Engineer: Which surface of the target does this nanobody cover?

Analyst: A mostly helical face of a Roadblock/LAMTOR2 domain-containing protein from Geobacteraceae, where two helices lie alongside neighbouring loops. The structures and outcomes all come from computer prediction, and none is confirmed by experiment.

Engineer: The target sequence is: MPFKRILTELVDAVPGATGAILVDWEGEAVEQFCHFDEFEMKVIGAHKGIILTRLRELHDGLQLGELEDFMITAGNQKHLVAPVGPEYFLVMTMERSALSGLAQRMARLAVDQLKKEIC

The starting nanobody is: QVQLQESGGGLVQAGGSLRLSCTTSGLTSNLLYMSWFRQAPGEEREFVGAIFIADDGTDYADSVKGRFTISRDNAKNTFYLQMNSLKTEDTAVYYCAALIRLSSSSFTGKKYWGQGTQVTVSS

Structure prediction before any mutation:
Amino acid sequence: MPFKRILTELVDAVPGATGAILVDWEGEAVEQFCHFDEFEMKVIGAHKGIILTRLRELHDGLQLGELEDFMITAGNQKHLVAPVGPEYFLVMTMERSALSGLAQRMARLAVDQLKKEIC
Amino acid sequence: QVQLQESGGGLVQAGGSLRLSCTTSGLTSNLLYMSWFRQAPGEEREFVGAIFIADDGTDYADSVKGRFTISRDNAKNTFYLQMNSLKTEDTAVYYCAALIRLSSSSFTGKKYWGQGTQVTVSS
Repeated sequence: MPFKRILTELVDAVPGATGAILVDWEGEAVEQFCHFDEFEMKVIGAHKGIILTRLRELHDGLQLGELEDFMITAGNQKHLVAPVGPEYFLVMTMERSALSGLAQRMARLAVDQLKKEIC
Repeated sequence: QVQLQESGGGLVQAGGSLRLSCTTSGLTSNLLYMSWFRQAPGEEREFVGAIFIADDGTDYADSVKGRFTISRDNAKNTFYLQMNSLKTEDTAVYYCAALIRLSSSSFTGKKYWGQGTQVTVSS
């Protein structure tokens, strides 16, 4: 079961990261790792899935290529959301002070690894 | 064996400039990023910035953006931190750190640290 290892390695590789979750297209957690309440991580994952679904619909209409990721900054937290193939997505949570560019690059590597495991 | 050694620290007046070096040995083609951290006495270690090997992109903490620049010289196996417009709050021990991928089945790996070099900025 490599999903937990991949998520754990991602969080460990990004200073200020607090958690990561792999979510399916229905909003259900496939796997997660976080330094805070696990139920809260699942809620974050589901809410970001709703946002991603809506954003993809609007973005597809613009013909600008595939959506790779987006980041939401609010209060003391940042949440990075990235599709993992057509049916899954990754959410990584982090402190506001985390480096967004580092997070984005490491998340892209994690997405590539997760895709290999999903088939 | 991976080894990192910082150099170039010292005493500098506020507003001045200093260039730190991180000389590397034993690095492999699996290096993902090289980064700089700093730690002042009694404080937690703070991330300063990173350079990504795949695209040479850089990213910086807000406190140093516009003043600090990370670069590398592959011929010398050396990474640099150019620090300009130094402030007294930049006083710290500066460390370089490398994240090296250990296997094809892991996208991250082991982080290796240098010994640190002291930077002191006087007013």

Numbering runs sequentially along each chain, with no antibody scheme. How do the two meet?

Analyst: The binder's Tyr33, Phe37, Phe47 and Phe52 cover a largely hydrophobic patch that includes target Pro15, Leu99, Leu102 and Met106. In CDR2, Asp55 forms a salt bridge with target Arg105, and Asp59 bonds to the target backbone. CDR3 lies against the helix bearing target Glu9.

Engineer: What happens with R101H/S104Q in CDR3?

Analyst: Neither binder residue, Arg101 or Ser104, has a lasting contact with the target. Predicted affinity is far lower, and the variant has no reliable placement. The contacts don't explain this. Either residue might support the loop's shape, but the changes come together and cannot be separated.

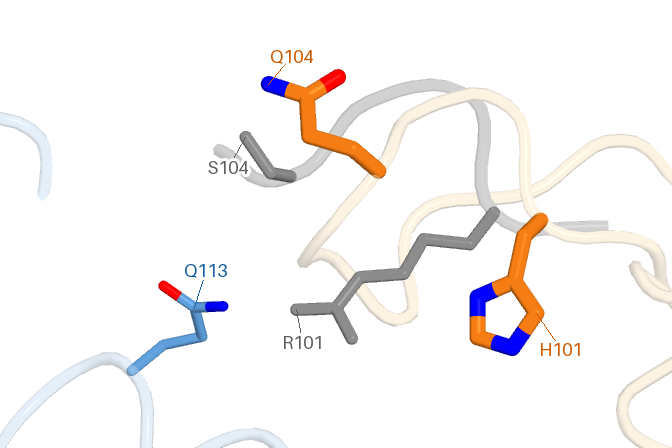
R101H/S104Q near target Gln113, with old side chains in gray, new ones in orange and target residues in blue. In every panel, a dashed line is a polar contact in that particular model; the text counts only contacts that most of the models share.

Engineer: And S106N?

Analyst: The binder's Ser106 hydrogen-bonds to target Glu9. The change is predicted to be harmful, and the binding mode becomes uncertain. Asparagine can also donate hydrogen bonds, but its longer amide may fit poorly where a small hydroxyl sits.

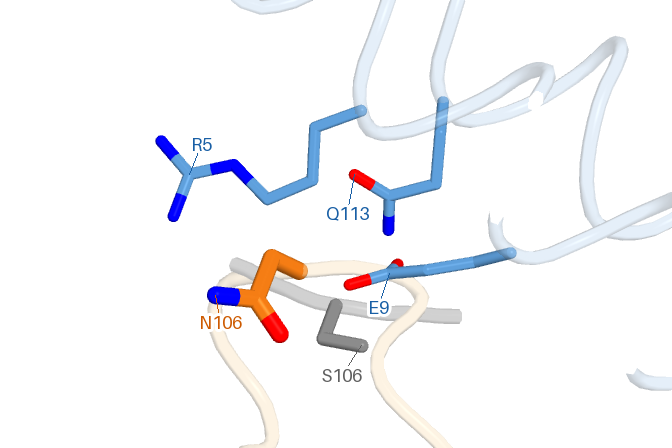
S106N with target Arg5, Glu9 and Gln113.

Engineer: What about D59Y in CDR2?

Analyst: The binder's Asp59 rests against target Leu99 and Gly101 and hydrogen-bonds to the backbone of Gly101 and Leu102. Predicted affinity is much lower with tyrosine, and no dependable complex emerges. A short carboxylate suits the exposed backbone NH groups at the start of a helix, and a bulky ring probably cannot replace it.

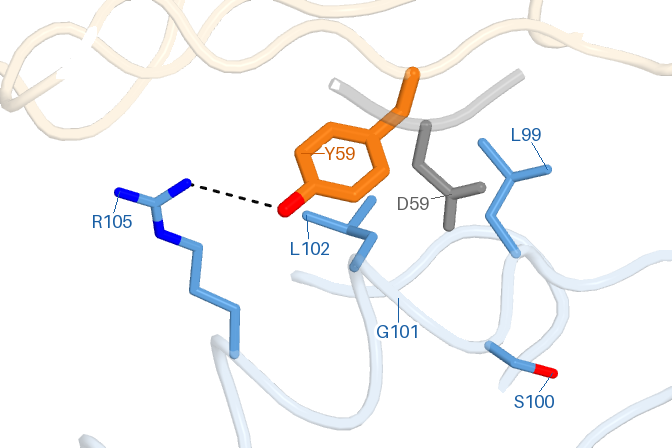
D59Y with target Leu99, Ser100, Gly101, Leu102 and Arg105.

Engineer: How does S106T fare?

Analyst: It replaces the same serine that bonds to target Glu9, and is predicted to be harmless. Threonine lacks that bond and only grazes target Arg5 and Gln113. The bond therefore seems dispensable, and a compact side chain may matter more. The parent sequence keeps serine.

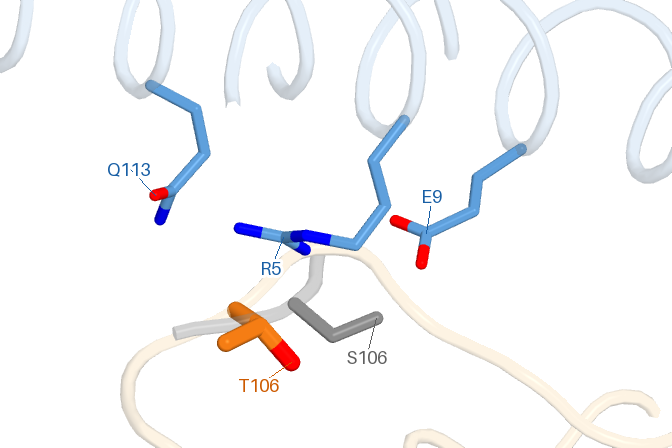
S106T with target Arg5, Glu9 and Gln113.

Engineer: And L32K/S106D?

Analyst: In CDR1, Leu32 lightly brushes target Met106 and Leu109, while the binder's Ser106 has its bond to Glu9. The pair is predicted to be very harmful, leaving no trustworthy pose. Lysine would put a charge beside hydrophobic residues, and aspartate would face a glutamate of like charge. Either could be responsible.

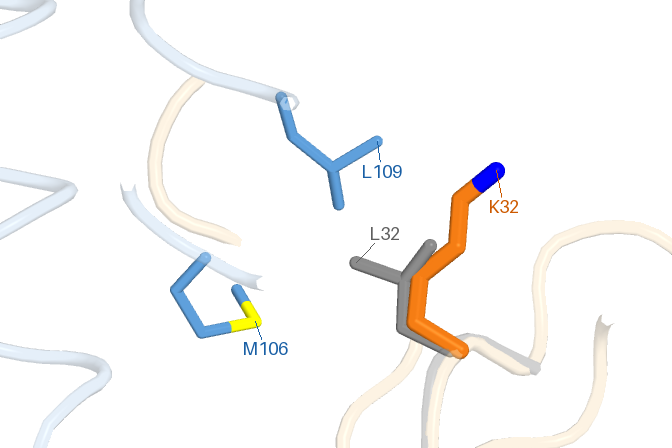
L32K, with the variant laid onto the earlier design's pose, beside target Met106 and Leu109.

Engineer: What does K111R do?

Analyst: Lys111 in CDR3 makes only a faint contact with target Pro15. Predicted affinity is higher with arginine, which hydrogen-bonds to the backbone of target Ala13. Its broad guanidinium group probably reaches a carbonyl at the helix end more readily than lysine does. K111R joins the parent sequence.

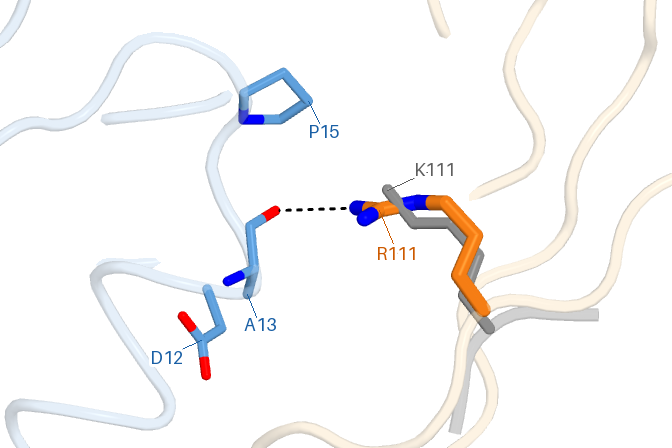
K111R with target Asp12, Ala13 and Pro15.

Engineer: What about F107Y?

Analyst: The binder's Phe107 nestles between the helices, against target Ile6, Glu9, Leu10, Met106, Leu109, Ala110 and Gln113. Adding the hydroxyl is predicted to be harmful. Tyrosine lies instead against target Arg5, Ile6 and Glu9 and hydrogen-bonds to Glu117, while the backbone of binder Thr108 gains a bond to Glu9. The ring apparently leaves its hydrophobic pocket, and the new bonds don't make up for that.

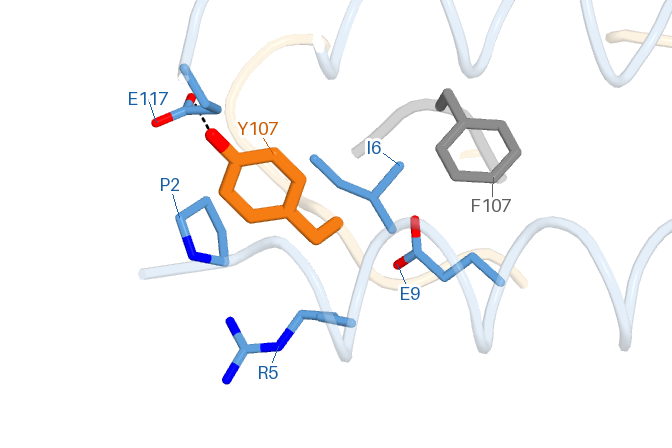
F107Y, with the old binder laid onto the new pose, among target Pro2, Arg5, Ile6, Glu9 and Glu117.

Engineer: And A50N in CDR2?

Analyst: The binder's Ala50 just reaches target Leu99 and Leu102. With asparagine, predicted affinity is lower, even though it presses against Leu102 and binder Phe52 gains contact with target Met106. The likely cost is burying a polar amide against leucine with no hydrogen-bond partner on the target.

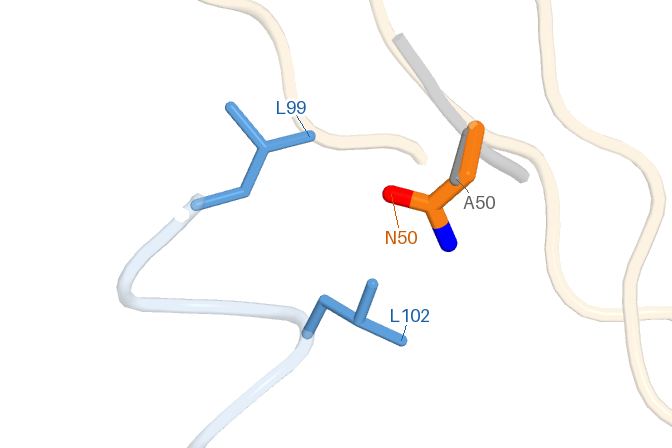
A50N with target Leu99 and Leu102.

Engineer: How about F52L?

Analyst: The binder's Phe52 lies against target Arg105. The change is predicted to be harmful. Leucine still touches Arg105, so the contacts alone don't explain the loss. A flat aromatic face may suit arginine better than a branched aliphatic group does.

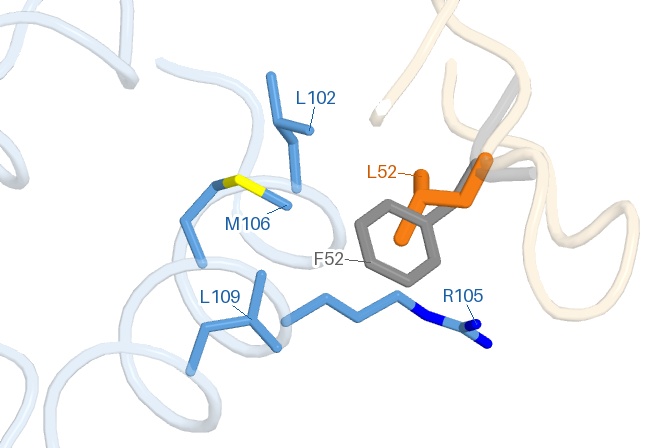
F52L with target Leu102, Arg105, Met106 and Leu109.

Engineer: What happens with G109F?

Analyst: Gly109 in CDR3 has no persistent contact with the target. Predicted affinity is far higher with phenylalanine. Its ring settles against target Glu9, Ala13 and Met106, and its backbone hydrogen-bonds to Glu9. Binder Leu32 now sits firmly against target Met106 and Leu109, and Phe52 against Leu102. The side chain probably fills an empty space, and replacing glycine may also steady the loop. G109F is carried forward.

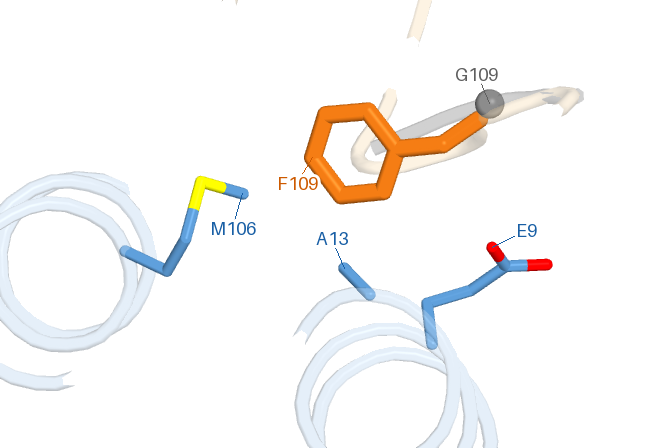
G109F with target Glu9, Ala13 and Met106.

Engineer: And L32I/T108R?

Analyst: In this parent sequence, Leu32 contacts target Met106 and Leu109, and Thr108 hydrogen-bonds to target Arg5. Together the changes are predicted to be helpful, and both are kept. Ile32 retains the Met106 contact, while Arg108 lies along Arg5 and Glu9, despite sharing a charge with Arg5. Binder Ala50 gains contact with target Leu102 as Phe52 loses it. The fit may shift favorably, but this variant alone cannot say which change matters.

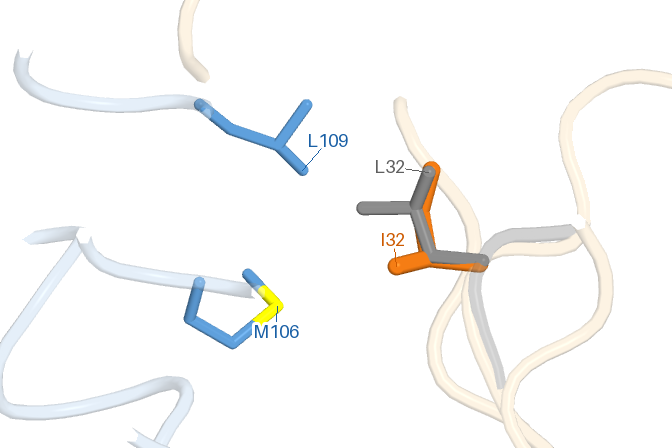
L32I with target Met106 and Leu109.

Engineer: What about S105D?

Analyst: The binder's Ser105 only skims target Gln113. Predicted affinity is essentially unchanged, and aspartate makes the same marginal contact. This position is probably exposed enough to accept a charge. Serine stays.

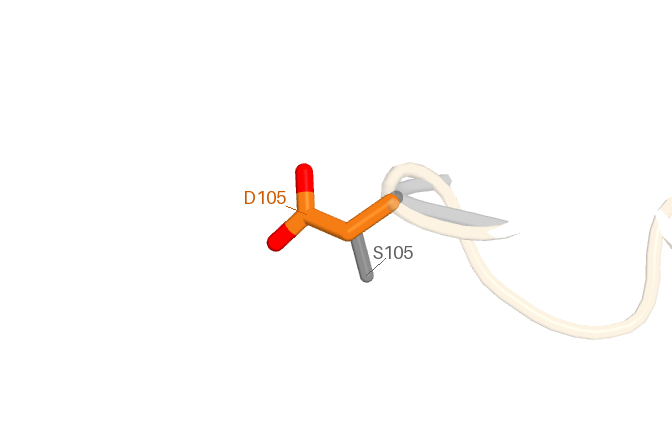
S105D, with no target residue close enough to be drawn.

Engineer: And F52R?

Analyst: This replaces the binder ring resting on target Arg105. Predicted affinity is much lower, with no convincing docked arrangement. The new arginine would plausibly repel Arg105. Taken with the leucine variant, this suggests a preference for an aromatic ring here.

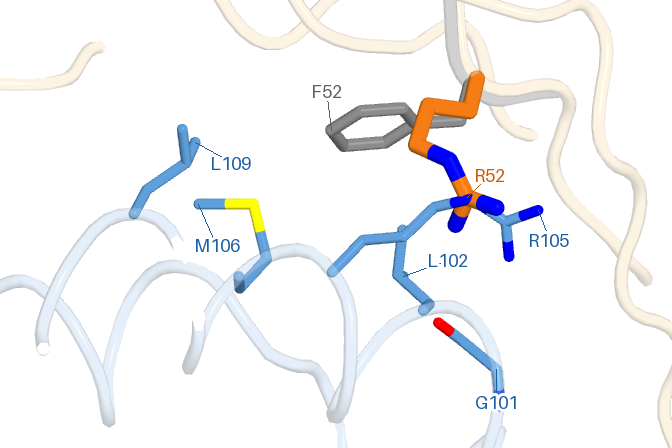
F52R, with the variant laid onto the earlier design's pose, near target Leu102, Arg105, Met106 and Leu109.

Engineer: What does R108T do?

Analyst: The binder's Arg108 runs alongside target Arg5 and Glu9. Restoring threonine is predicted to be harmless, although it scarcely reaches either. Arginine's attraction to Glu9 may be offset by repulsion from Arg5. Since Ile32 remains, the result points to L32I as the likelier source of the pair's gain. The parent sequence keeps Arg108.

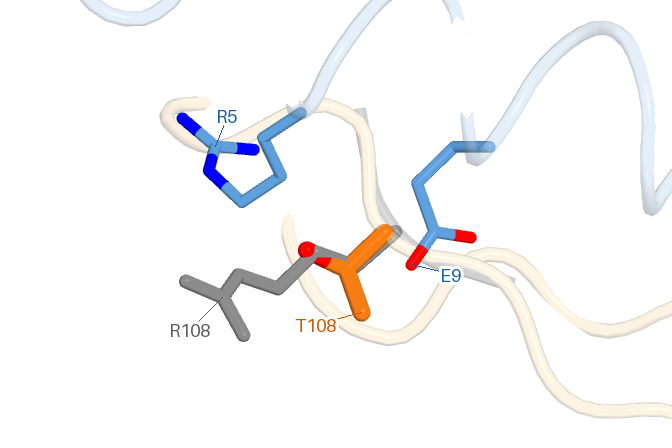
R108T with target Arg5 and Glu9.

Engineer: How does F109L fare?

Analyst: The binder's Phe109 touches target Met106 and bonds through its backbone to Glu9. Predicted affinity is about the same with leucine, which leans on Glu9 without either of those interactions. Binder Ala50 also loses contact with target Leu102, and Asp59 loses a bond to the backbone of target Ser100. Having a sizeable hydrophobic side chain here seems to matter more than the ring itself. Phenylalanine stays.

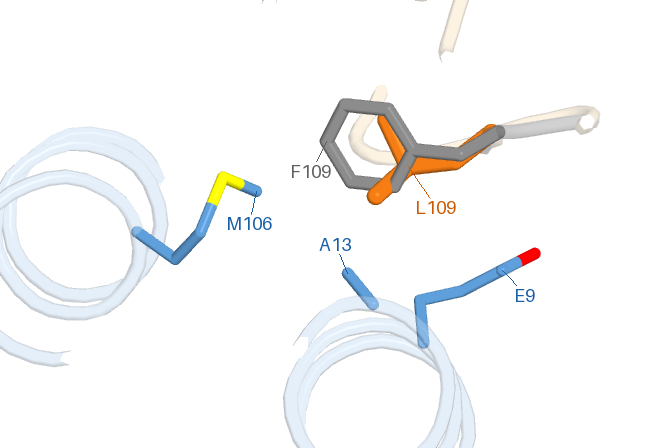
F109L with target Glu9, Ala13 and Met106.

Engineer: And S105D/R108T together?

Analyst: The binder's Ser105 is at the edge of target Gln113, and Arg108 lies against Arg5 and Glu9. The combination is predicted to be harmless, like each change alone. Asp105 remains peripheral, and Thr108 hydrogen-bonds to target Arg5. Both positions appear tolerant, and neither change is adopted.

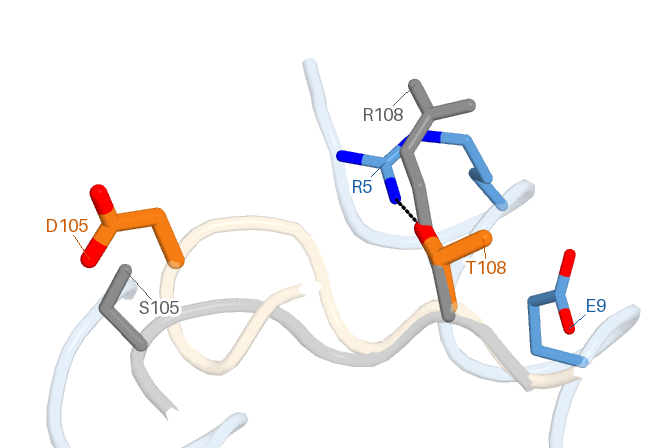
S105D/R108T with target Arg5 and Glu9.

Engineer: What about I32V?

Analyst: The binder's Ile32 rests on target Met106. Predicted affinity holds about level, and valine keeps that contact. The shorter branched side chain seems sufficient, but the parent sequence retains isoleucine.

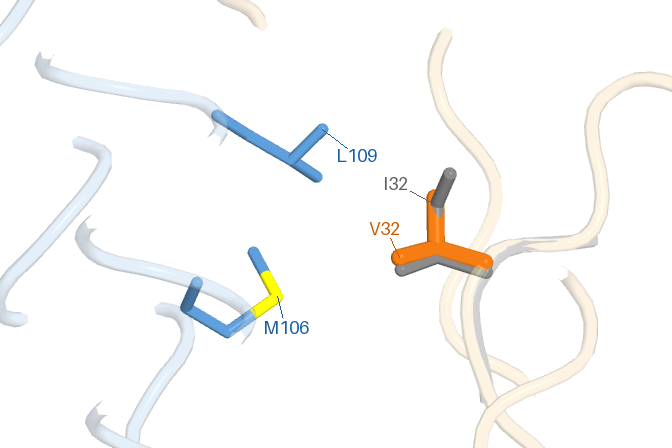
I32V with target Met106 and Leu109.

Engineer: Which design comes out best overall?

Analyst: The one carrying L32I/T108R/G109F/K111R: QVQLQESGGGLVQAGGSLRLSCTTSGLTSNLIYMSWFRQAPGEEREFVGAIFIADDGTDYADSVKGRFTISRDNAKNTFYLQMNSLKTEDTAVYYCAALIRLSSSSFRFKRYWGQGTQVTVSS

Its predicted affinity is far higher than that of the starting nanobody, and its interface is modelled with confidence. In this complex, Arg111 bonds to the backbone of target Asp12.

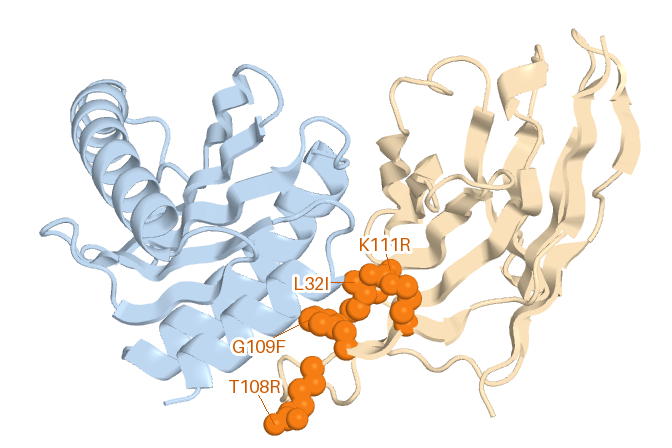
The whole final complex, with the target in pale blue, the binder in pale orange and side chains that differ from the start as orange spheres.

Engineer: So what does this target want from a binder?

Analyst: The predictions favor hydrophobic coverage of both helices, with polar groups anchored on exposed backbone. On the binder, that means phenylalanine at 107 in the pocket between the helices, phenylalanine or leucine at 109, and isoleucine or valine at 32 against target Met106. Binder Phe52 suits target Arg105, while Asp59 and Arg111 meet the backbone at the helix ends. The binder's Tyr33, Phe37, Phe47 and Asp55 also hold their contacts, though no variant tests them.

Binder positions 105 and 108 allow some latitude, and 106 does best with serine or threonine. The predictions argue against an amide at 50 or 106, a hydroxyl on the ring at 107, a bulky ring at 59, and leucine or especially a positive charge at 52. They also urge caution with the paired changes L32K/S106D and R101H/S104Q, the latter showing that residues with no steady target contact can still matter.